# Side-chain chemistry at a minibinder interface

A lysine stands out on this face of the colicin D immunity protein domain-containing protein from Opitutus sp. ER46. Lying beside a patch of phenylalanines, it offers a binder both a hydrocarbon stem and a charged tip.

The target sequence, possibly one domain of the protein, is: MSRPLGILEEGKMKKIHKDCIKKYIELIGQYDSGDIDASAFEVLYIRKFKRESIDLPKDVFEELDRLFGDVDAYSPDDRDRVIGSIDEGALRMSAKRTLSALRLVCGIT

The starting minibinder is: EEYIRRAFLSIDPKTGLLYIETQGPAPSYVIDKNGNVTPIEEPPDDIVNISDEQWNKLSEEQKEKAKEVVKELEEAGYEFRDTKGFSLKLLQ

Structure prediction before any mutation:
Amino acid sequence: MSRPLGILEEGKMKKIHKDCIKKYIELIGQYDSGDIDASAFEVLYIRKFKRESIDLPKDVFEELDRLFGDVDAYSPDDRDRVIGSIDEGALRMSAKRTLSALRLVCGIT
Amino acid sequence: EEYIRRAFLSIDPKTGLLYIETQGPAPSYVIDKNGNVTPIEEPPDDIVNISDEQWNKLSEEQKEKAKEVVKELEEAGYEFRDTKGFSLKLLQ
Repeated sequence: MSRPLGILEEGKMKKIHKDCIKKYIELIGQYDSGDIDASAFEVLYIRKFKRESIDLPKDVFEELDRLFGDVDAYSPDDRDRVIGSIDEGALRMSAKRTLSALRLVCGIT
Repeated sequence: EEYIRRAFLSIDPKTGLLYIETQGPAPSYVIDKNGNVTPIEEPPDDIVNISDEQWNKLSEEQKEKAKEVVKELEEAGYEFRDTKGFSLKLLQ
């Protein structure tokens, strides 16, 4: 059985890691709730992730990196989509998956 | 146990300045049209992932220096992240 992200929290999650993850939860949550649109989310997420200086637990980093790939692949205009692009519906599903995983790691339901 | 070592190739579309953004202990870099490489702590907010088209419009000096820095970072264990619209093979 693969290890879920929540298992990494027990006894190994430092406060600096939790504080960092909570900021991702806040940003992704703003998109998930509709407080910001996909265009704003794209800009903010790419900038935040690229500037990540904290050596996060590997499973957390991989989840954030997976979402980065989907944000990078997102195309807002059907006429500009290329092979490998995703639409906003797919982006919303991807963001919700990451949001749920991060909340479990931090013990937020 | 191992430090994450990832890097991205980015560009300021207004100025044509080329950026190599790092996740890890190495600094980030900016490369101007003359191929001058300057280490920087934090890239500007308005840079974007580079595209094949933008790469092809770089000066020859920028391309040459970018390949040198990429090689040095890869030798230091950095992996360049694939992004939409840019072929990493252009760095070879």

All structures and outcomes described here are computed, and none is measured. Every mutation is made in the binder, and each mutant is compared with the running best from which it is built.

## 1. Phe8 and Pro43

Mutating phenylalanine 8 to leucine and proline 43 to glutamate is predicted to be strongly deleterious. In the starting design, Phe8 extends from the first strand onto target Phe49, Lys50 and Phe68, while the backbone of loop residue Pro43 hydrogen-bonds to target Arg51. The mutant cannot be placed reliably, and neither mutation can be blamed alone.

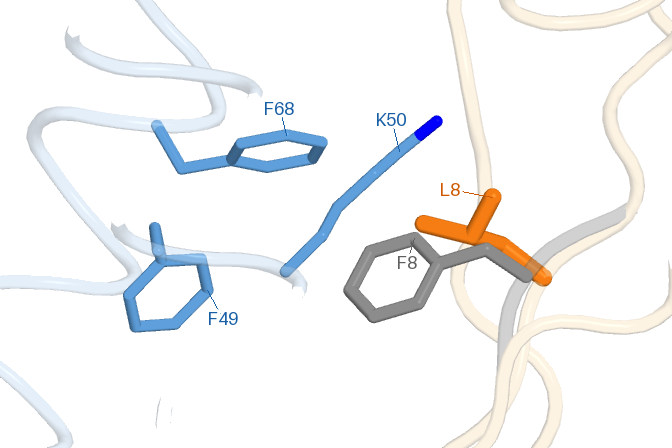
Phenylalanine 8 (gray) to leucine (orange), overlaid on the earlier pose, with target Phe49, Lys50 and Phe68 in blue. These views use one predicted model apiece and draw its polar contacts as dashes; the description keeps to bonds found in a majority of the models.

## 2. Asp82 and Lys89

Aspartate 82 to lysine with lysine 89 to glutamate is predicted to be beneficial, and both enter the running best. Neither loop position touches the target consistently, before or after, and binder Asp45 loses its salt bridge to target Arg47. The contacts do not explain the gain.

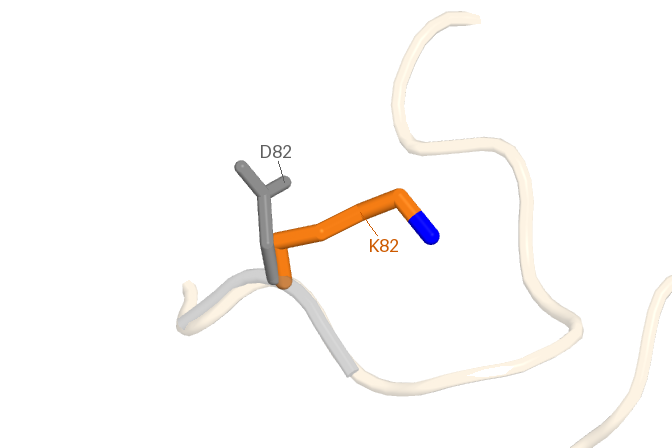
Aspartate 82 to lysine, with no target residue close enough to draw.

## 3. Arg6 and Lys84

Arginine 6 to leucine, paired with lysine 84 to glutamate, is predicted to be strongly deleterious. Leu6 still meets target Phe61 and adds Phe49, but forfeits the arginine's salt bridge to Asp65. Glu84 keeps a backbone hydrogen bond to target Asp72 while bringing a like charge close to it. Either loop mutation could spoil the electrostatic match.

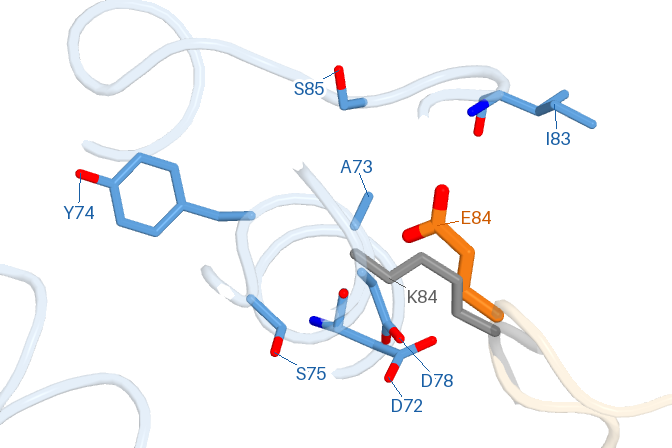
Lysine 84 to glutamate, among target residues including Asp72, Ala73, Asp78 and Ser85.

## 4. Arg81 and Lys84

For arginine 81 to alanine with lysine 84 to glutamate, the prediction is strongly deleterious. In the running best, loop residue Arg81 lies against target Phe68 and holds Asp65 through a salt bridge and a hydrogen bond to its backbone. Alanine can supply neither bond, and Glu84 may repel target Asp72, but no dependable complex emerges to inspect.

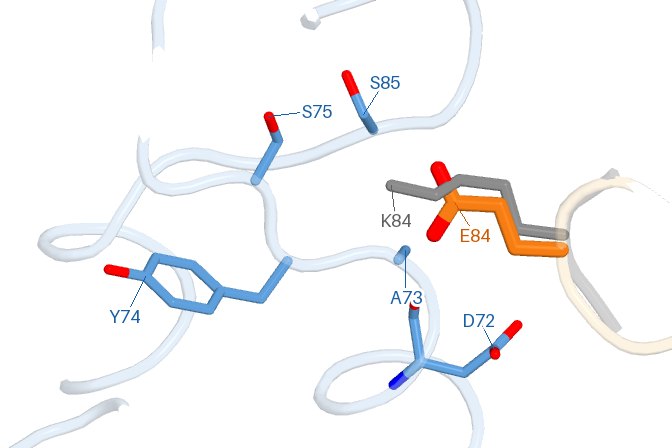
Lysine 84 to glutamate, overlaid on the earlier pose near target Asp72, Ala73 and Ser85.

## 5. Glu42

Glutamate 42 to leucine is predicted to be neutral and is not carried forward. This loop position loses its salt bridge to target Arg51 but still rests against that residue. The bridge appears dispensable, at least when a nonpolar side chain takes its place.

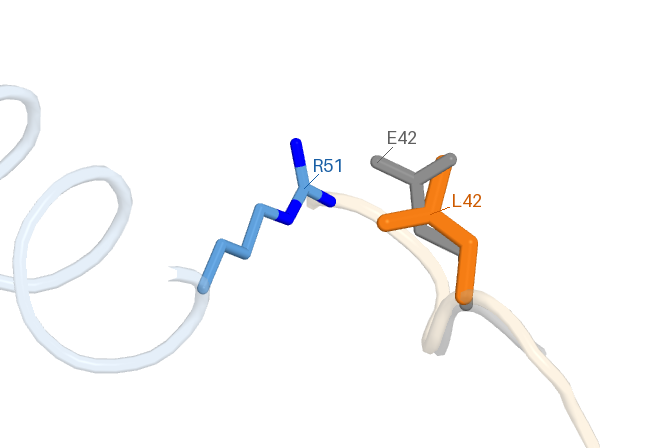
Glutamate 42 to leucine, beside target Arg51.

## 6. Phe8

Changing phenylalanine 8 to isoleucine is predicted to be deleterious. Ile8 touches target Lys50 and Phe68 but no longer reaches Phe49. Hydrophobicity alone seems insufficient, probably because a short, branched side chain cannot span the patch as the ring does.

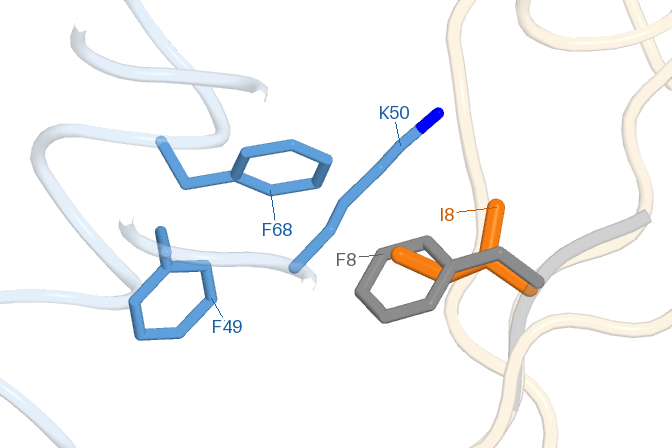
Phenylalanine 8 to isoleucine, with target Phe49, Lys50 and Phe68.

## 7. Pro43 and Thr83

Together, proline 43 to tyrosine and threonine 83 to methionine are predicted to be deleterious. Tyr43 leans on target Arg51 without the former backbone hydrogen bond, and binder Glu42 loses hold of that arginine. Met83 retains the threonine's contacts with target Phe68 and Asp72. The disturbance around Arg51 is a plausible cause, although the mutations are not separated.

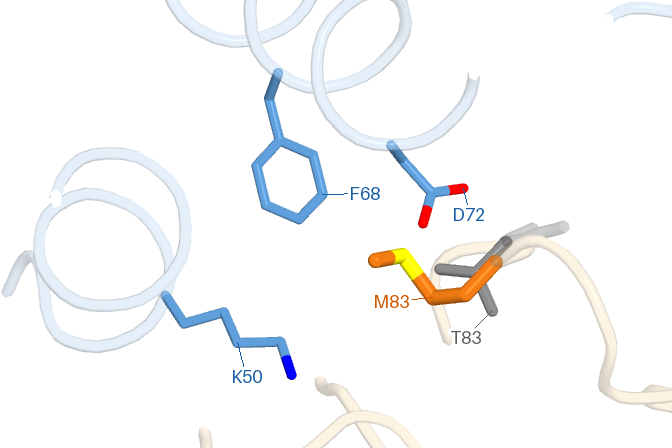
Threonine 83 to methionine, with target Lys50, Phe68 and Asp72.

## 8. Phe8

Phenylalanine 8 to glutamate is predicted to be strongly deleterious, leaving the binder without a trustworthy position on the target. The likely cost is the loss of ring packing against target Phe49 and Phe68, which are poor partners for a carboxylate.

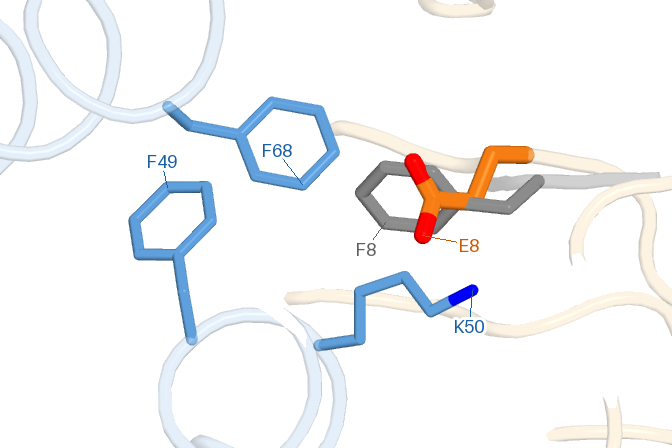
Phenylalanine 8 to glutamate, with target Phe49, Lys50 and Phe68.

## 9. Glu21 and Arg81

Combining glutamate 21 to glutamine with arginine 81 to serine is predicted to be strongly deleterious. On the second strand, Gln21 stays against target Lys50 but lacks the charge for the original salt bridge. Ser81 gives up the arginine's contacts with target Asp65 and Phe68. Both losses may contribute.

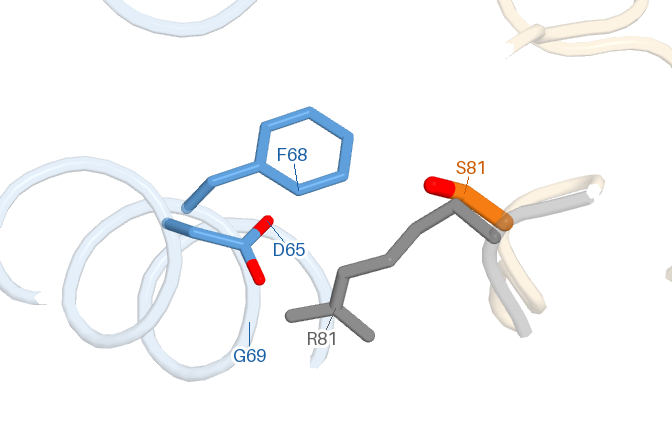
Arginine 81 to serine, with target Asp65, Phe68 and Gly69.

## 10. Glu21

On its own, glutamate 21 to tryptophan is predicted to be strongly deleterious. The indole contacts target Lys50 without pairing with its charge, and binder Gln23 stops packing against target Phe49. This suggests that the salt bridge matters, though added bulk may share the blame.

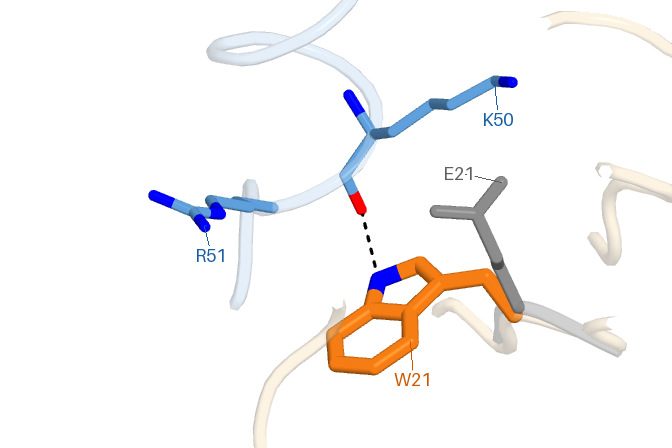
Glutamate 21 to tryptophan, beside target Lys50 and Arg51.

## 11. Arg81

Arginine 81 to leucine is predicted to be strongly deleterious, and no convincing bound arrangement results. Leucine might mimic the arginine's stem against target Phe68, but cannot bond to Asp65. The long reach and charged head therefore seem important.

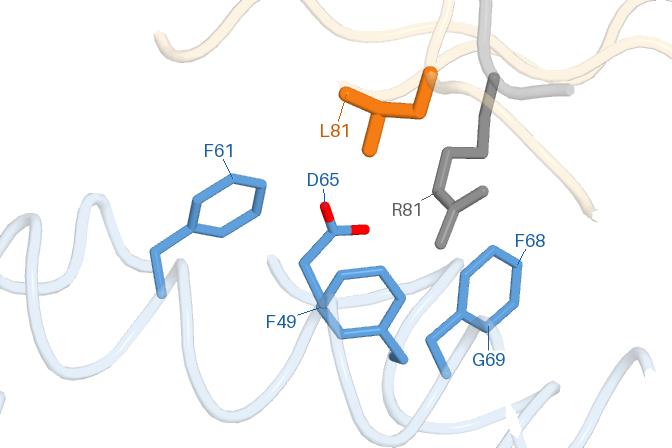
Arginine 81 to leucine, with target residues including Phe61, Asp65 and Phe68.

## 12. Ala7

Mutating alanine 7 to isoleucine is predicted to be beneficial, and the mutant becomes the running best. Neither side chain at this first-strand position makes lasting contact with the target. Nearby, however, binder Tyr3 gains packing against target Leu56, Ile4 meets target Lys58, and Arg5 forms a salt bridge to target Asp55. Isoleucine favors strand conformations and may help position the preceding loop.

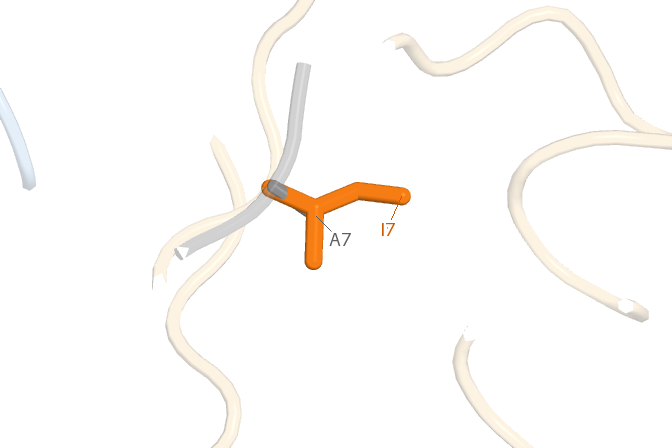
Alanine 7 to isoleucine, with no target residue near enough to show.

## 13. Arg5 and Glu42

Arginine 5 to methionine with glutamate 42 to lysine is predicted to be deleterious. Met5 loses the salt bridge to target Asp55, and the recently gained packing of binder Tyr3 and Ile4 disappears. Lys42 sets a positive charge beside target Arg51, where the glutamate offers attraction. Either change could account for the decline.

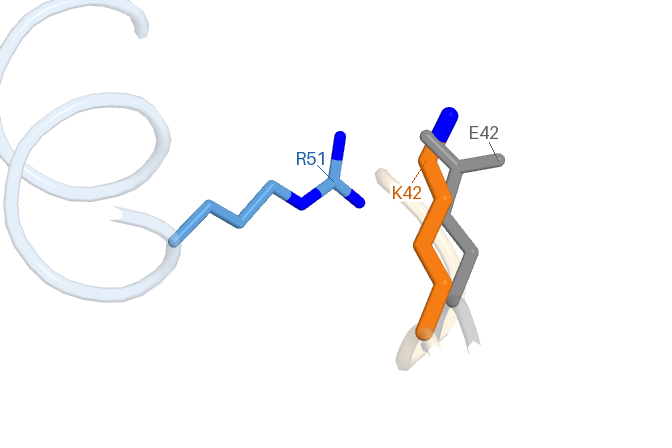
Glutamate 42 to lysine, beside target Arg51.

## 14. Phe8

Truncating phenylalanine 8 to alanine is predicted to be strongly deleterious. Ala8 only grazes target Lys50 and misses Phe49 and Phe68. Binder Asn49 also loses its hydrogen bond to target Asp72, and Glu42 its salt bridge to target Arg51, suggesting that the ring helps seat the wider interface.

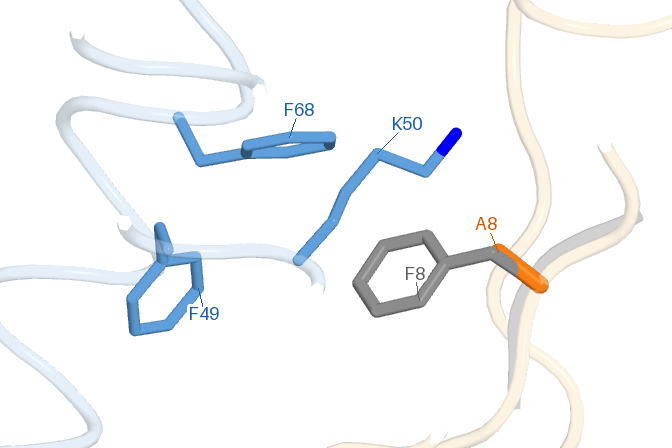
Phenylalanine 8 to alanine, with target Phe49, Lys50 and Phe68.

## 15. Arg81

For arginine 81 to tryptophan, the predicted effect is strongly deleterious, with no reliable model of the complex. A large, flat side chain apparently cannot replace the guanidinium group that pairs with target Asp65.

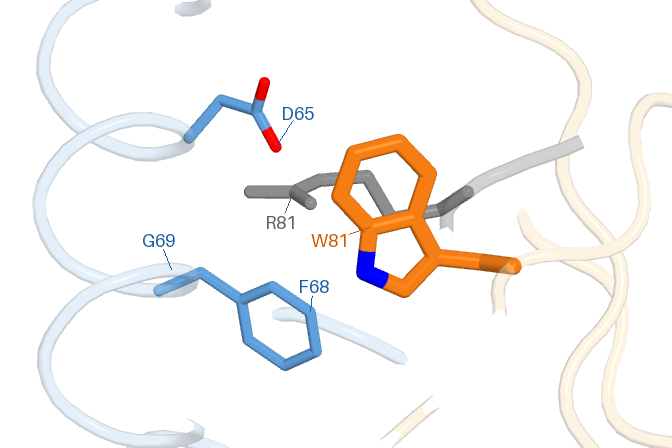
Arginine 81 to tryptophan, with target Asp65, Phe68 and Gly69.

## 16. Arg6 and Phe8

Arginine 6 to tyrosine and phenylalanine 8 to aspartate are jointly predicted to be deleterious. Tyr6 keeps contact with target Phe61 but loses the salt bridge to Asp65, while Asp8 touches only target Lys50. Binder Ser10 also loses its hydrogen bond to that lysine. These losses fit a decline, but do not explain why it is milder than with glutamate or alanine at position 8.

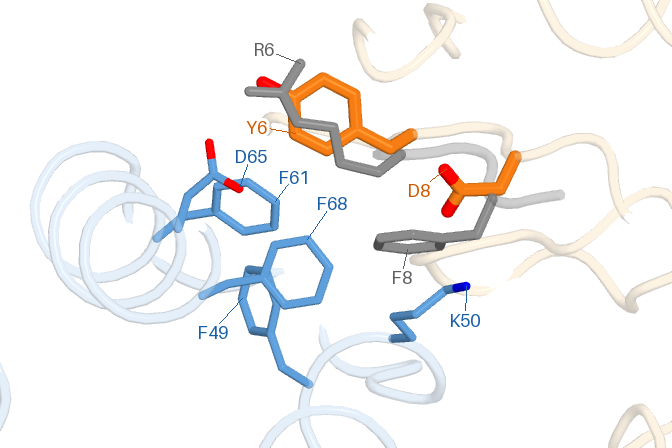
Arginine 6 to tyrosine and phenylalanine 8 to aspartate, with target Phe49, Lys50, Phe61, Asp65 and Phe68.

## 17. Thr83

Threonine 83 to isoleucine is predicted to be deleterious. This loop position keeps target Phe68 but loses Asp72, which also loses its hydrogen bond from binder Asn49. A small, partly polar side chain may better suit the boundary between a ring and an acid.

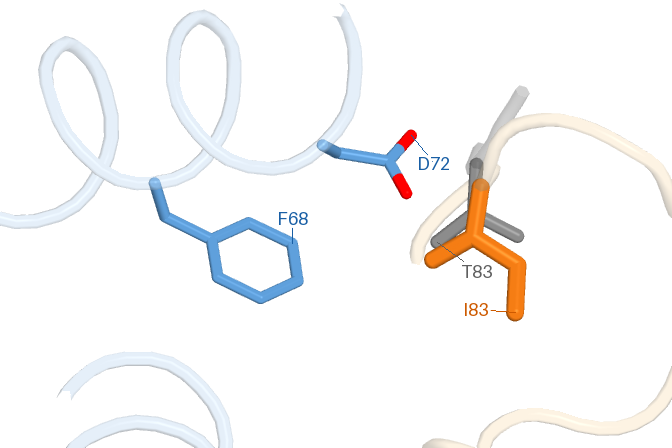
Threonine 83 to isoleucine, with target Phe68 and Asp72.

## 18. Thr22

Changing threonine 22 to alanine is predicted to be beneficial, and the mutation is kept. Both residues only brush target Lys50 from the second strand, so the contacts leave the improvement unexplained.

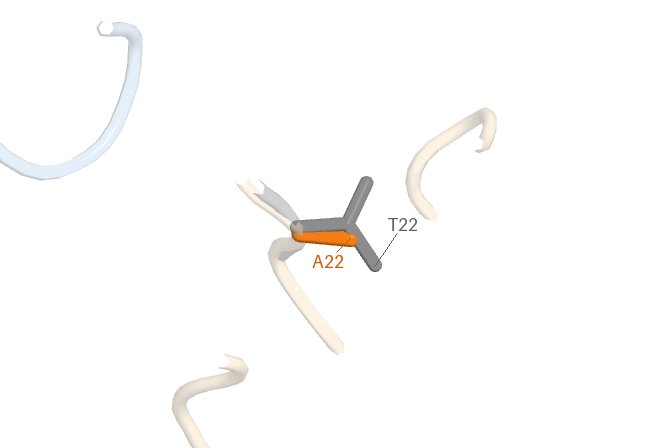
Threonine 22 to alanine, with no target residue close enough to appear.

## What the predictions favor

The best design combines aspartate 82 to lysine, lysine 89 to glutamate, alanine 7 to isoleucine and threonine 22 to alanine. It is predicted to be far better than the start, and its interface is modelled with confidence.

Its sequence is: EEYIRRIFLSIDPKTGLLYIEAQGPAPSYVIDKNGNVTPIEEPPDDIVNISDEQWNKLSEEQKEKAKEVVKELEEAGYEFRKTKGFSLELLQ

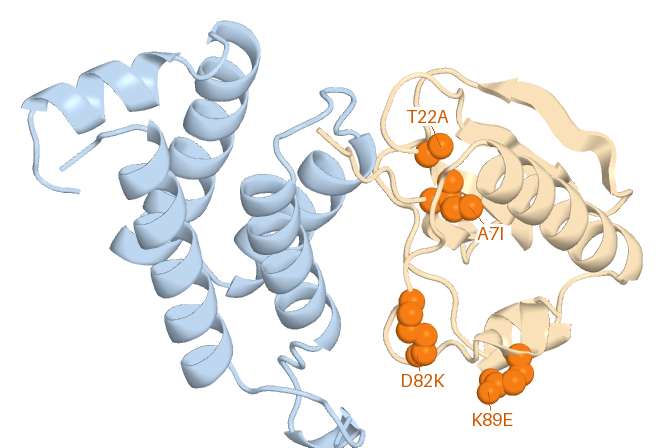
The final complex, with the target in pale blue, the binder in pale orange and the mutated side chains as orange spheres.

The predictions favor a binder anchored by a phenylalanine at position 8, spanning target Phe49, Lys50 and Phe68, and an arginine at 81, engaging target Asp65 and Phe68. They also prefer a glutamate at 21 for target Lys50 and a compact threonine at 83. Paired mutations give weaker support for arginines at 5 and 6, facing target Asp55 and Asp65, while position 42 tolerates leucine.

They disfavor smaller or acidic side chains at 8, uncharged ones at 81 and, less certainly, like charges beside target Arg51 or Asp72. Every predicted gain comes from positions without steady target contact, which argues for preserving the anchors and varying the scaffold around them.